The starting design, an 84-residue minibinder, lay with its fourth strand paired against a strand of its target, an Arm DNA-binding domain-containing protein from Aeromonadaceae.

Target: MGSIRSREGKLFFDFHYQMIRCREQTLLKDTKLNRCKLEKIMGEIDGAIRLGRFIYRDYFPNSKRCAQFDQCDVATQQLIASQPESPSLISNMCHRRCKNDPLTPE

Starting design: GEFEIEEEEVVGRIGNLITIRFRLKSGRTIWINVMRLPDEPDDSAEGYVLWTSIDVEDEEDRRFINRLPDKIMERAIEIYKELQ

Co-folded model of the target and the binder:
């Protein structure tokens, strides 16, 4: 179970994945509204982890921790590709890039 | 100054999540992940969540994040809106 925590006035994600403590920095000040926003995302991350559908790089694409998880997440990516389900916390917003650059994979 | 943007590039898109690479005049590169929350109005800055890939335990990285001007976050949101 992950949480949103504060250090020096800025919020960060604090959770465990694959038995490794993960802390990922945000740009958001510690306010009630910002905590609420980040807790929604943390809840989706927690849910995805429990279902075995979490891909670290999808949520934290530039994290130094991605290399640790890429190997194990390959199996998860293959599993997700074989199932007709929308796993993303952003699934209820379907806007895509402009028509000039339709690089969205299926 | 040191936070002036020299280069900006969208390097990732996964649904509502966009990742933007900024190179600053100081030479530092930062990746900002921007996402719009589904229950928030599109025209509100409060409808966006922004995070970055910086080690929470590195004191210099934390100081860097705390010194980032709001204009960097505003530019990231602006780019996000342009791609909608």
């Amino acid at each position: 179970m992950g949480s949103i925590r504060s250090r020096e006035g800025k919020l960060f994600f604090d959770f465990h994945y694959q038995m490794i403590r993960c802390r990922e920095q945000t740009l958001l000040k510690d306010t009630k509204l910002n905590r609420c926003k980040l807790e929604k995302i943390m809840g989706e991350i927690d849910g995805a982890i429990r279902l075995g559908r979490f891909i670290y790089r999808d949520y934290f694409p530039n994290s130094k921790r991605c290399a640790q998880f890429d190997q194990c997440d390959v199996a998860t990516q293959q599993l997700i590709a074989s199932q007709p389900e929308s796993p993303s916390l952003i699934s209820n917003m379907c806007h895509r890039r402009c028509k000039n650059d339709p690089l969205t994979p299926e | 100054g040191e936070f002036e943007i020299e280069e900006e590039e969208v390097v990732g898109r996964i649904g509502n999540l966009i990742t933007i690479r900024f190179r600053l005049k100081s030479g530092r590169t930062i990746w900002i992940n921007v996402m719009r929350l589904p229950d928030e109005p599109d025209d509100s800055a409060e409808g966006y969540v922004l995070w970055t890939s910086i080690d929470v335990e590195d004191e210099e990285d934390r100081r860097f994040i705390n010194r980032l001007p709001d204009k960097i976050m505003e530019r990231a949101i602006e780019i996000y809106k342009e791609l909608q």

The binder's Leu50 and Thr52 hydrogen-bonded, backbone to backbone, with the target's Leu27 and Gln25. Between and beside them, Trp51 and Val49 rested on largely hydrophobic surface, while charged side chains met farther out. All structures and changes in binding described here were computed, and none was confirmed by measurement.

Relative to the starting design, Arg62 to Lys in the binder's first helix made the predicted interaction neither stronger nor weaker. Lysine stayed against the target's like-charged Arg7 but lost the salt bridge to its Glu8, which therefore seemed dispensable. The swap was not kept.

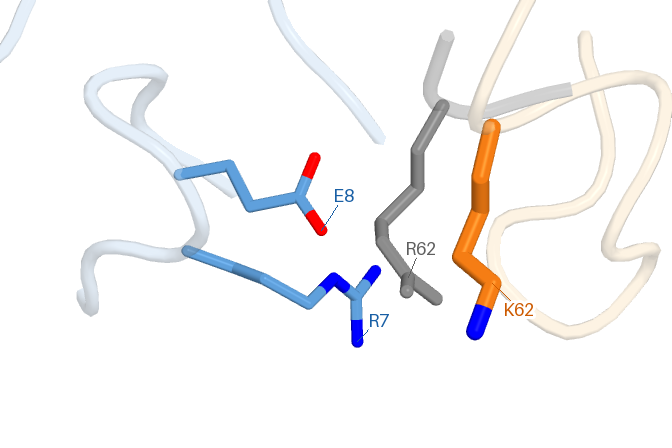
Arg62 to Lys beside the target's Arg7 and Glu8, with the old side chain gray, the new one orange and target residues blue. The close-ups each come from a single predicted structure, whose polar contacts are dashed; only those that persist from model to model count as bonds in the text.

With Arg13 to Glu in the first strand and Thr52 to Arg in the fourth, the modelled interaction was disfavored. Glutamate removed a possible repulsion from the target's Arg97 but found no steady partner. Arginine kept the backbone bond while losing threonine's packing on the target's Gln25 and Leu27, a plausible cost that this pair could not isolate.

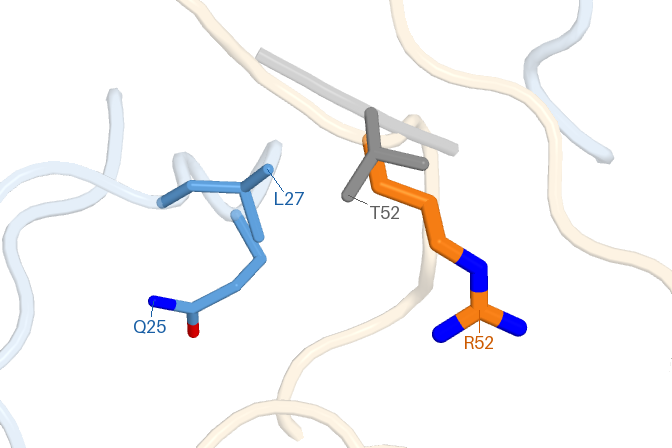
Thr52 to Arg near the target's Gln25 and Leu27.

With Glu46 to Lys in a loop and Trp51 to Phe in the fourth strand, the design was predicted to be an equivalent binder. Lysine only grazed the target's Leu33 and Lys37, which glutamate had engaged. The smaller ring still touched the target's Thr26 and Phe60, but lost Phe13, Ile41 and the hydrogen bond to Tyr59's backbone. These losses left the even result unexplained, and neither swap was kept.

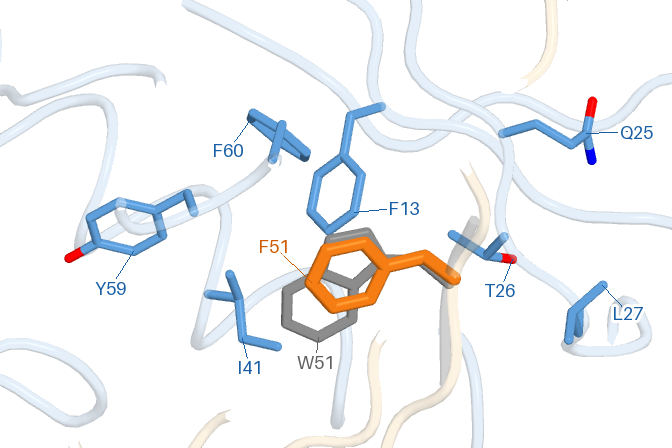
Trp51 to Phe among the target's Phe13, Thr26, Ile41, Tyr59 and Phe60.

Asp55 to Thr, in the loop after the fourth strand, was predicted to be neutral and was set aside. Both side chains merely brushed the target. The neighboring Ile54 and Val56 gained backbone bonds to the target's Gln25 and Arg23, without evident benefit.

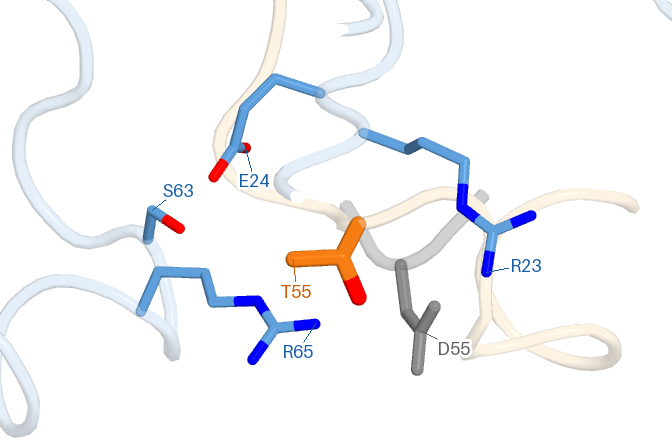
Asp55 to Thr near the target's Arg23, Glu24, Ser63 and Arg65.

In the design with Asn33 to Ile in the third strand and Ser53 to Leu just past the fourth, computed recognition was poorer. Isoleucine kept the contact with the target's Pro61, and leucine added Ser63 to serine's contact with Asn62. Greasy side chains may have suited this rather polar loop badly, and the binder's Met35 also slipped off the target's Leu89 and Ile90.

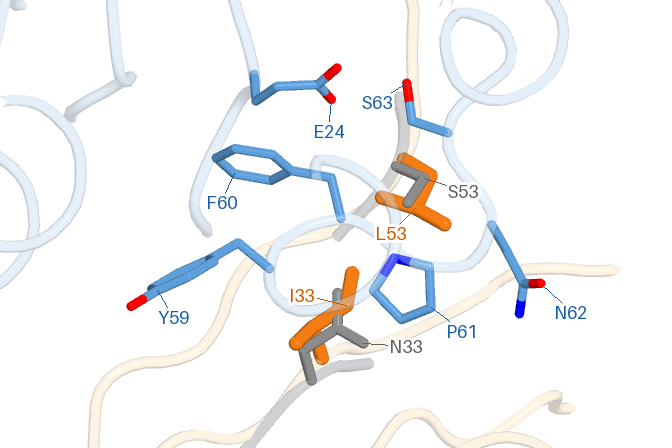
Ser53 to Leu and Asn33 to Ile by the target's Pro61, Asn62 and Ser63.

Engineered into the running best, still the starting design, Tyr48 to Gln in the fourth strand and Ser53 to Glu greatly loosened predicted binding. Tyrosine's backbone had bonded to the target's Lys37, and serine had rested on its Asn62. The new design could not be placed reliably, so neither its contacts nor the responsible swap could be identified.

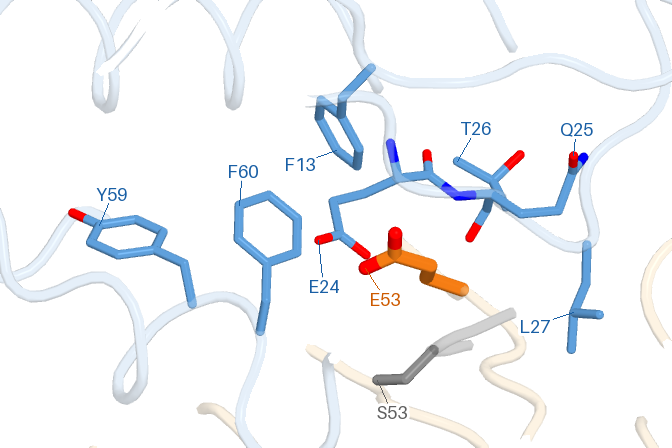
Ser53 to Glu, laid onto the earlier design's pose, near the target's Glu24, Gln25 and Phe60.

Relative to the running best, Glu57 to Trp in the loop before the first helix made the predicted interaction weaker. The indole lay against the target's Arg7 and Arg23, but the salt bridge to Arg23 was gone. This basic patch apparently preferred an opposite charge to a large ring.

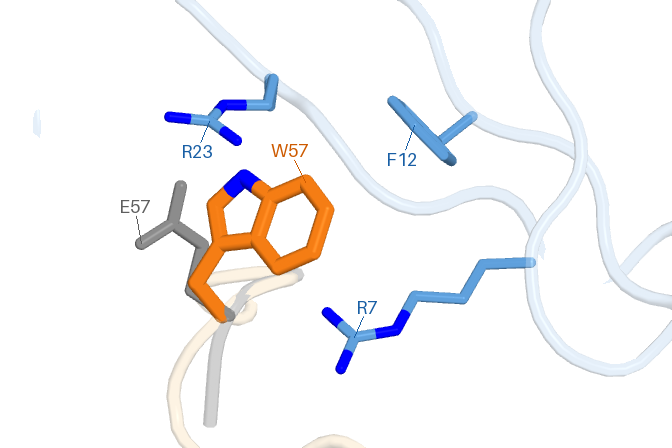
Glu57 to Trp beside the target's Arg7, Phe12 and Arg23.

Under Ser44 to Pro in a loop and Thr52 to Pro, binding was expected to be disfavored. Position 44 went from no steady contact to grazing the target's Leu33. Pro52 touched the target's Gln25, Thr26 and Leu27 but lost the backbone bond to Gln25. Proline has no amide hydrogen to donate, so broken strand pairing was a likely cause.

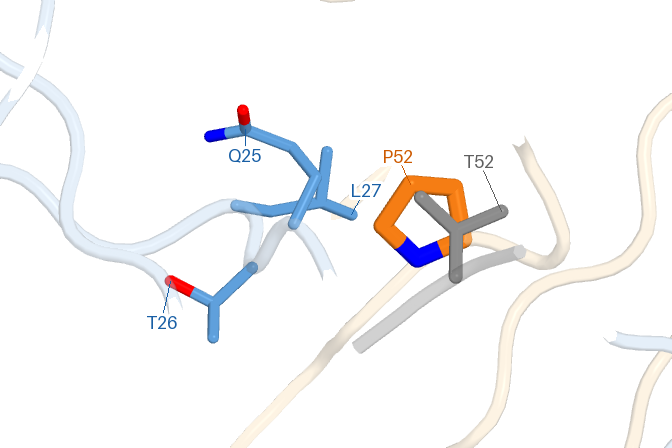
Thr52 to Pro against the target's Gln25, Thr26 and Leu27.

With Glu40 to Tyr installed in the loop after the third strand, the design was predicted to be a superior binder. Glutamate had hardly reached the target's Lys40, whereas tyrosine settled against its Leu33 and Lys37. The ring probably helped by covering nonpolar surface on that helix, including the hydrocarbon stem of the lysine. This design became the running best.

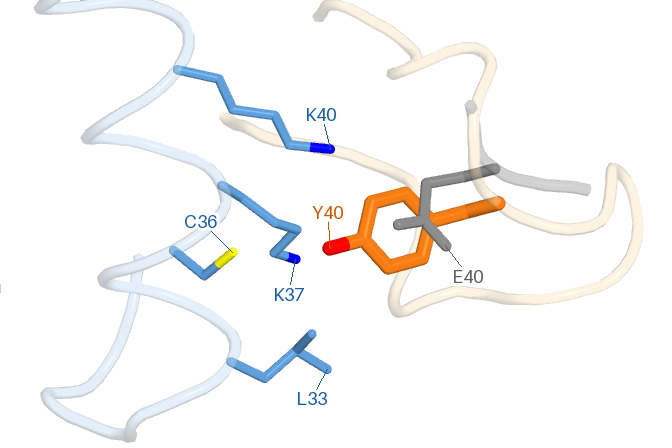
Glu40 to Tyr near the target's Leu33, Cys36, Lys37 and Lys40.

Leu17 to Val in the second strand, together with Glu46 to Leu, was predicted to be strongly unfavorable. Leu17 had packed against the target's Tyr59 and Ile90, and the shorter valine held neither. Leu46 kept the backbone bond to the target's Lys37 but left Leu33. Lost packing may have explained the drop, though the swaps were not tested apart.

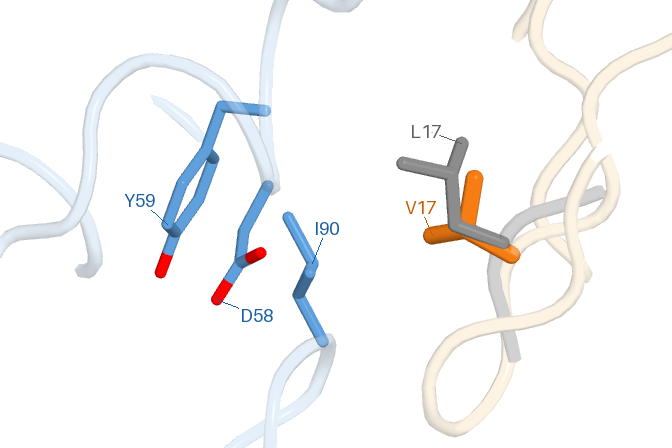
Leu17 to Val near the target's Asp58, Tyr59 and Ile90.

In the design with Leu50 to Phe in the fourth strand and Glu57 to Asp, modelled recognition was better. Phenylalanine preserved the strand pairing and spread from the target's Leu27 onto Leu28. Aspartate retained the negative charge, bridging the target's Arg7 and Arg23 where glutamate had by then bridged Arg23 and Arg65. Either could have supplied the gain, and both joined Tyr40 in the running best.

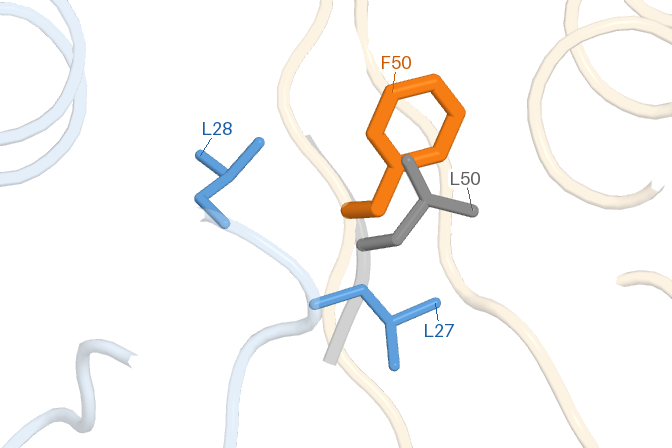
Leu50 to Phe against the target's Leu27 and Leu28.

Engineered into the running best, Gly47 to Ser just before the fourth strand preserved predicted binding. Neither residue made steady contact with the target, so the added hydroxyl seemed to have little to offer. Glycine stayed.

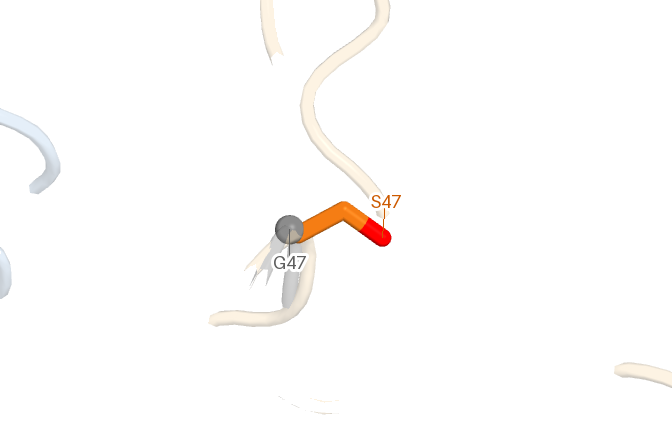
Gly47 to Ser, with no target residue close enough to be drawn.

Relative to the running best, the loop swaps Ser44 to Asp and Val56 to Pro left the predicted interaction about as strong. Position 44 still had no steady partner. Proline covered the same target residues as valine, Phe12, Arg23, Glu24 and Gln25, suggesting that either compact nonpolar side chain would serve. Neither swap was carried forward.

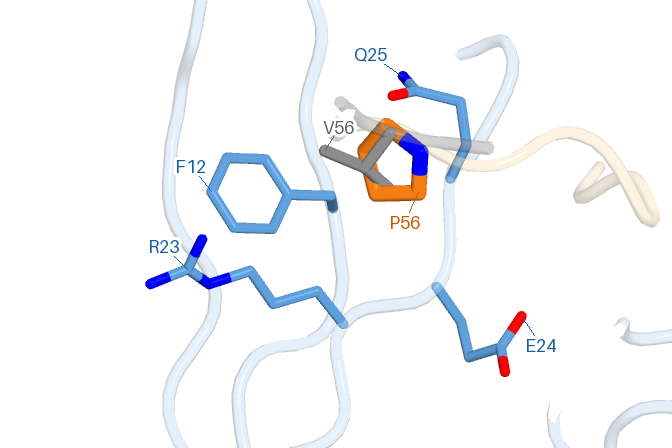
Val56 to Pro beside the target's Phe12, Arg23, Glu24 and Gln25.

Under Arg36 to Leu in the third strand and Ser53 to Pro, the computed interaction was favored. Position 36 had no steady contact before or after, and proline touched the target's Asn62 as serine had, so the contacts did not explain the gain. Proline may have stiffened the loop in a useful shape, but its share was not isolated. Both swaps entered the running best.

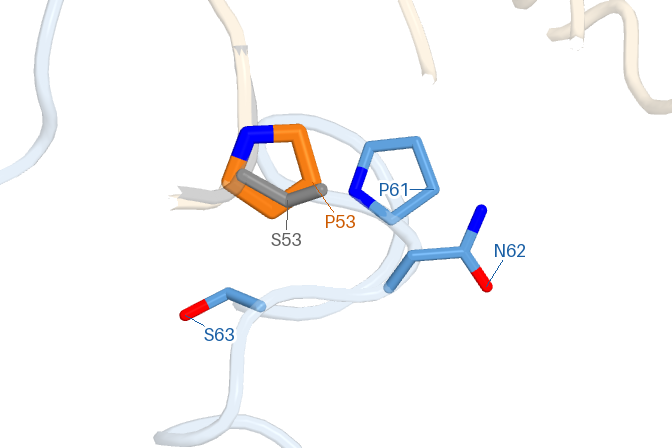
Ser53 to Pro by the target's Pro61, Asn62 and Ser63.

With Ile54 to Leu installed in the same loop, the design was expected to be an equivalent binder. Leucine only skimmed the target's Gln25, where isoleucine had packed, but added contacts from the binder's Thr52 and Val56 may have compensated. Isoleucine was retained.

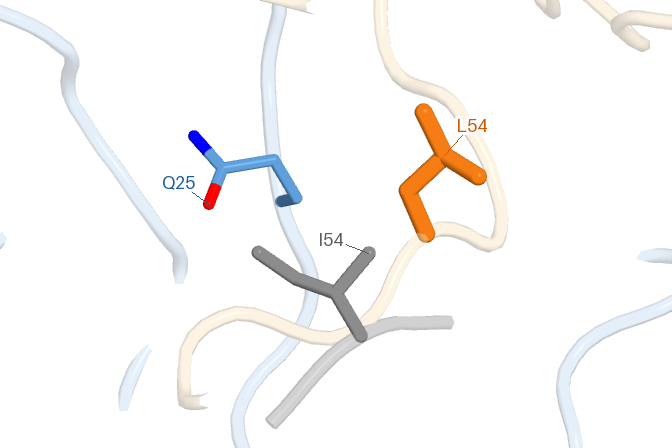
Ile54 to Leu beside the target's Gln25.

For Ile54 to Tyr, the prediction was unfavorable. Tyrosine also hardly touched the target's Gln25. Since leucine had given up the same packing without penalty, the ring's bulk or polarity was the likelier problem.

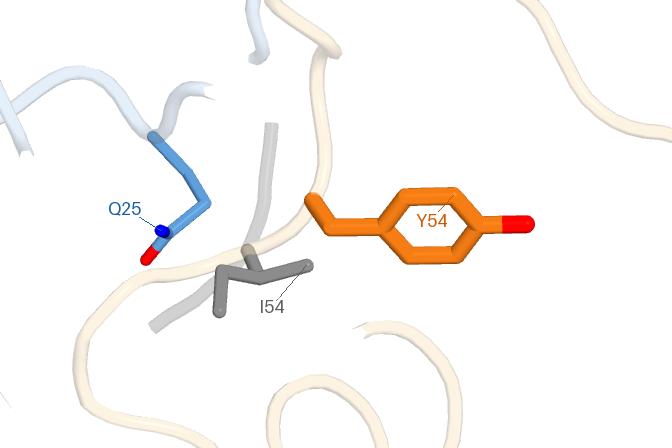
Ile54 to Tyr beside the target's Gln25.

In the Asp55 to Asn design, predicted recognition was intact. Aspartate had by now formed a salt bridge with the target's Lys64, which the neutral amide lost, and the binder's Asp57 also let go of the target's Arg7. These bridges apparently contributed little, and the swap was not kept.

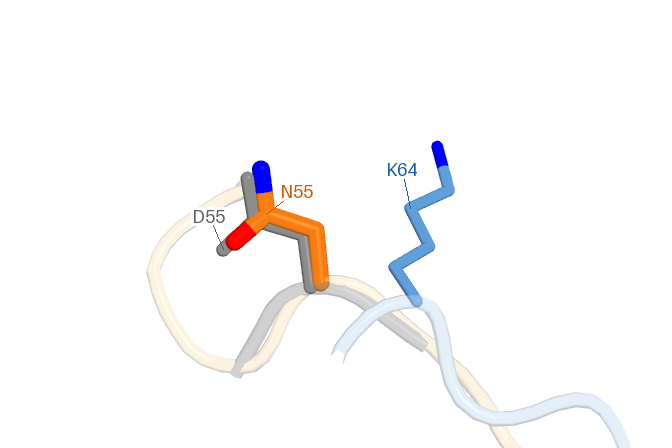
Asp55 to Asn near the target's Lys64.

The best design overall combined Arg36 to Leu, Glu40 to Tyr, Leu50 to Phe, Ser53 to Pro and Glu57 to Asp. It was predicted to bind far better than the start, with a confidently modelled interface.

Final design: GEFEIEEEEVVGRIGNLITIRFRLKSGRTIWINVMLLPDYPDDSAEGYVFWTPIDVDDEEDRRFINRLPDKIMERAIEIYKELQ

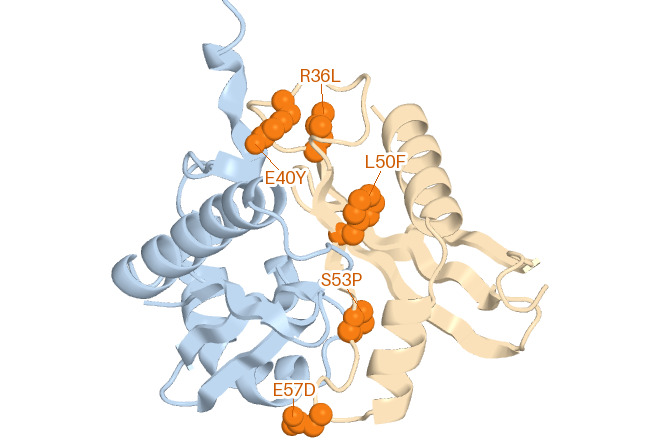
The final complex, with the target pale blue, the binder pale orange and side chains that differ from the start as orange spheres.

The predictions favored a binder that kept positions 50 and 52 paired with the target's strand and surrounded them with nonpolar packing. That meant Val49 against the target's helix, an aromatic ring at 51, tyrosine at 40 over the target's Leu33 and Lys37, and an acid at 57 facing its Arg23. Evidence from paired swaps also supported leucine at 17, phenylalanine at 50, threonine at 52 and proline at 53. Aliphatic side chains suited 54 and 56, while 47, 55 and 62 tolerated the modest changes tried.

The predictions argued against tryptophan at 57 and tyrosine at 54. Less certainly, because each came with a second swap, they argued against shortening Leu17, placing proline or arginine at 52, placing leucine or glutamate at 53, and replacing Tyr48 with glutamine.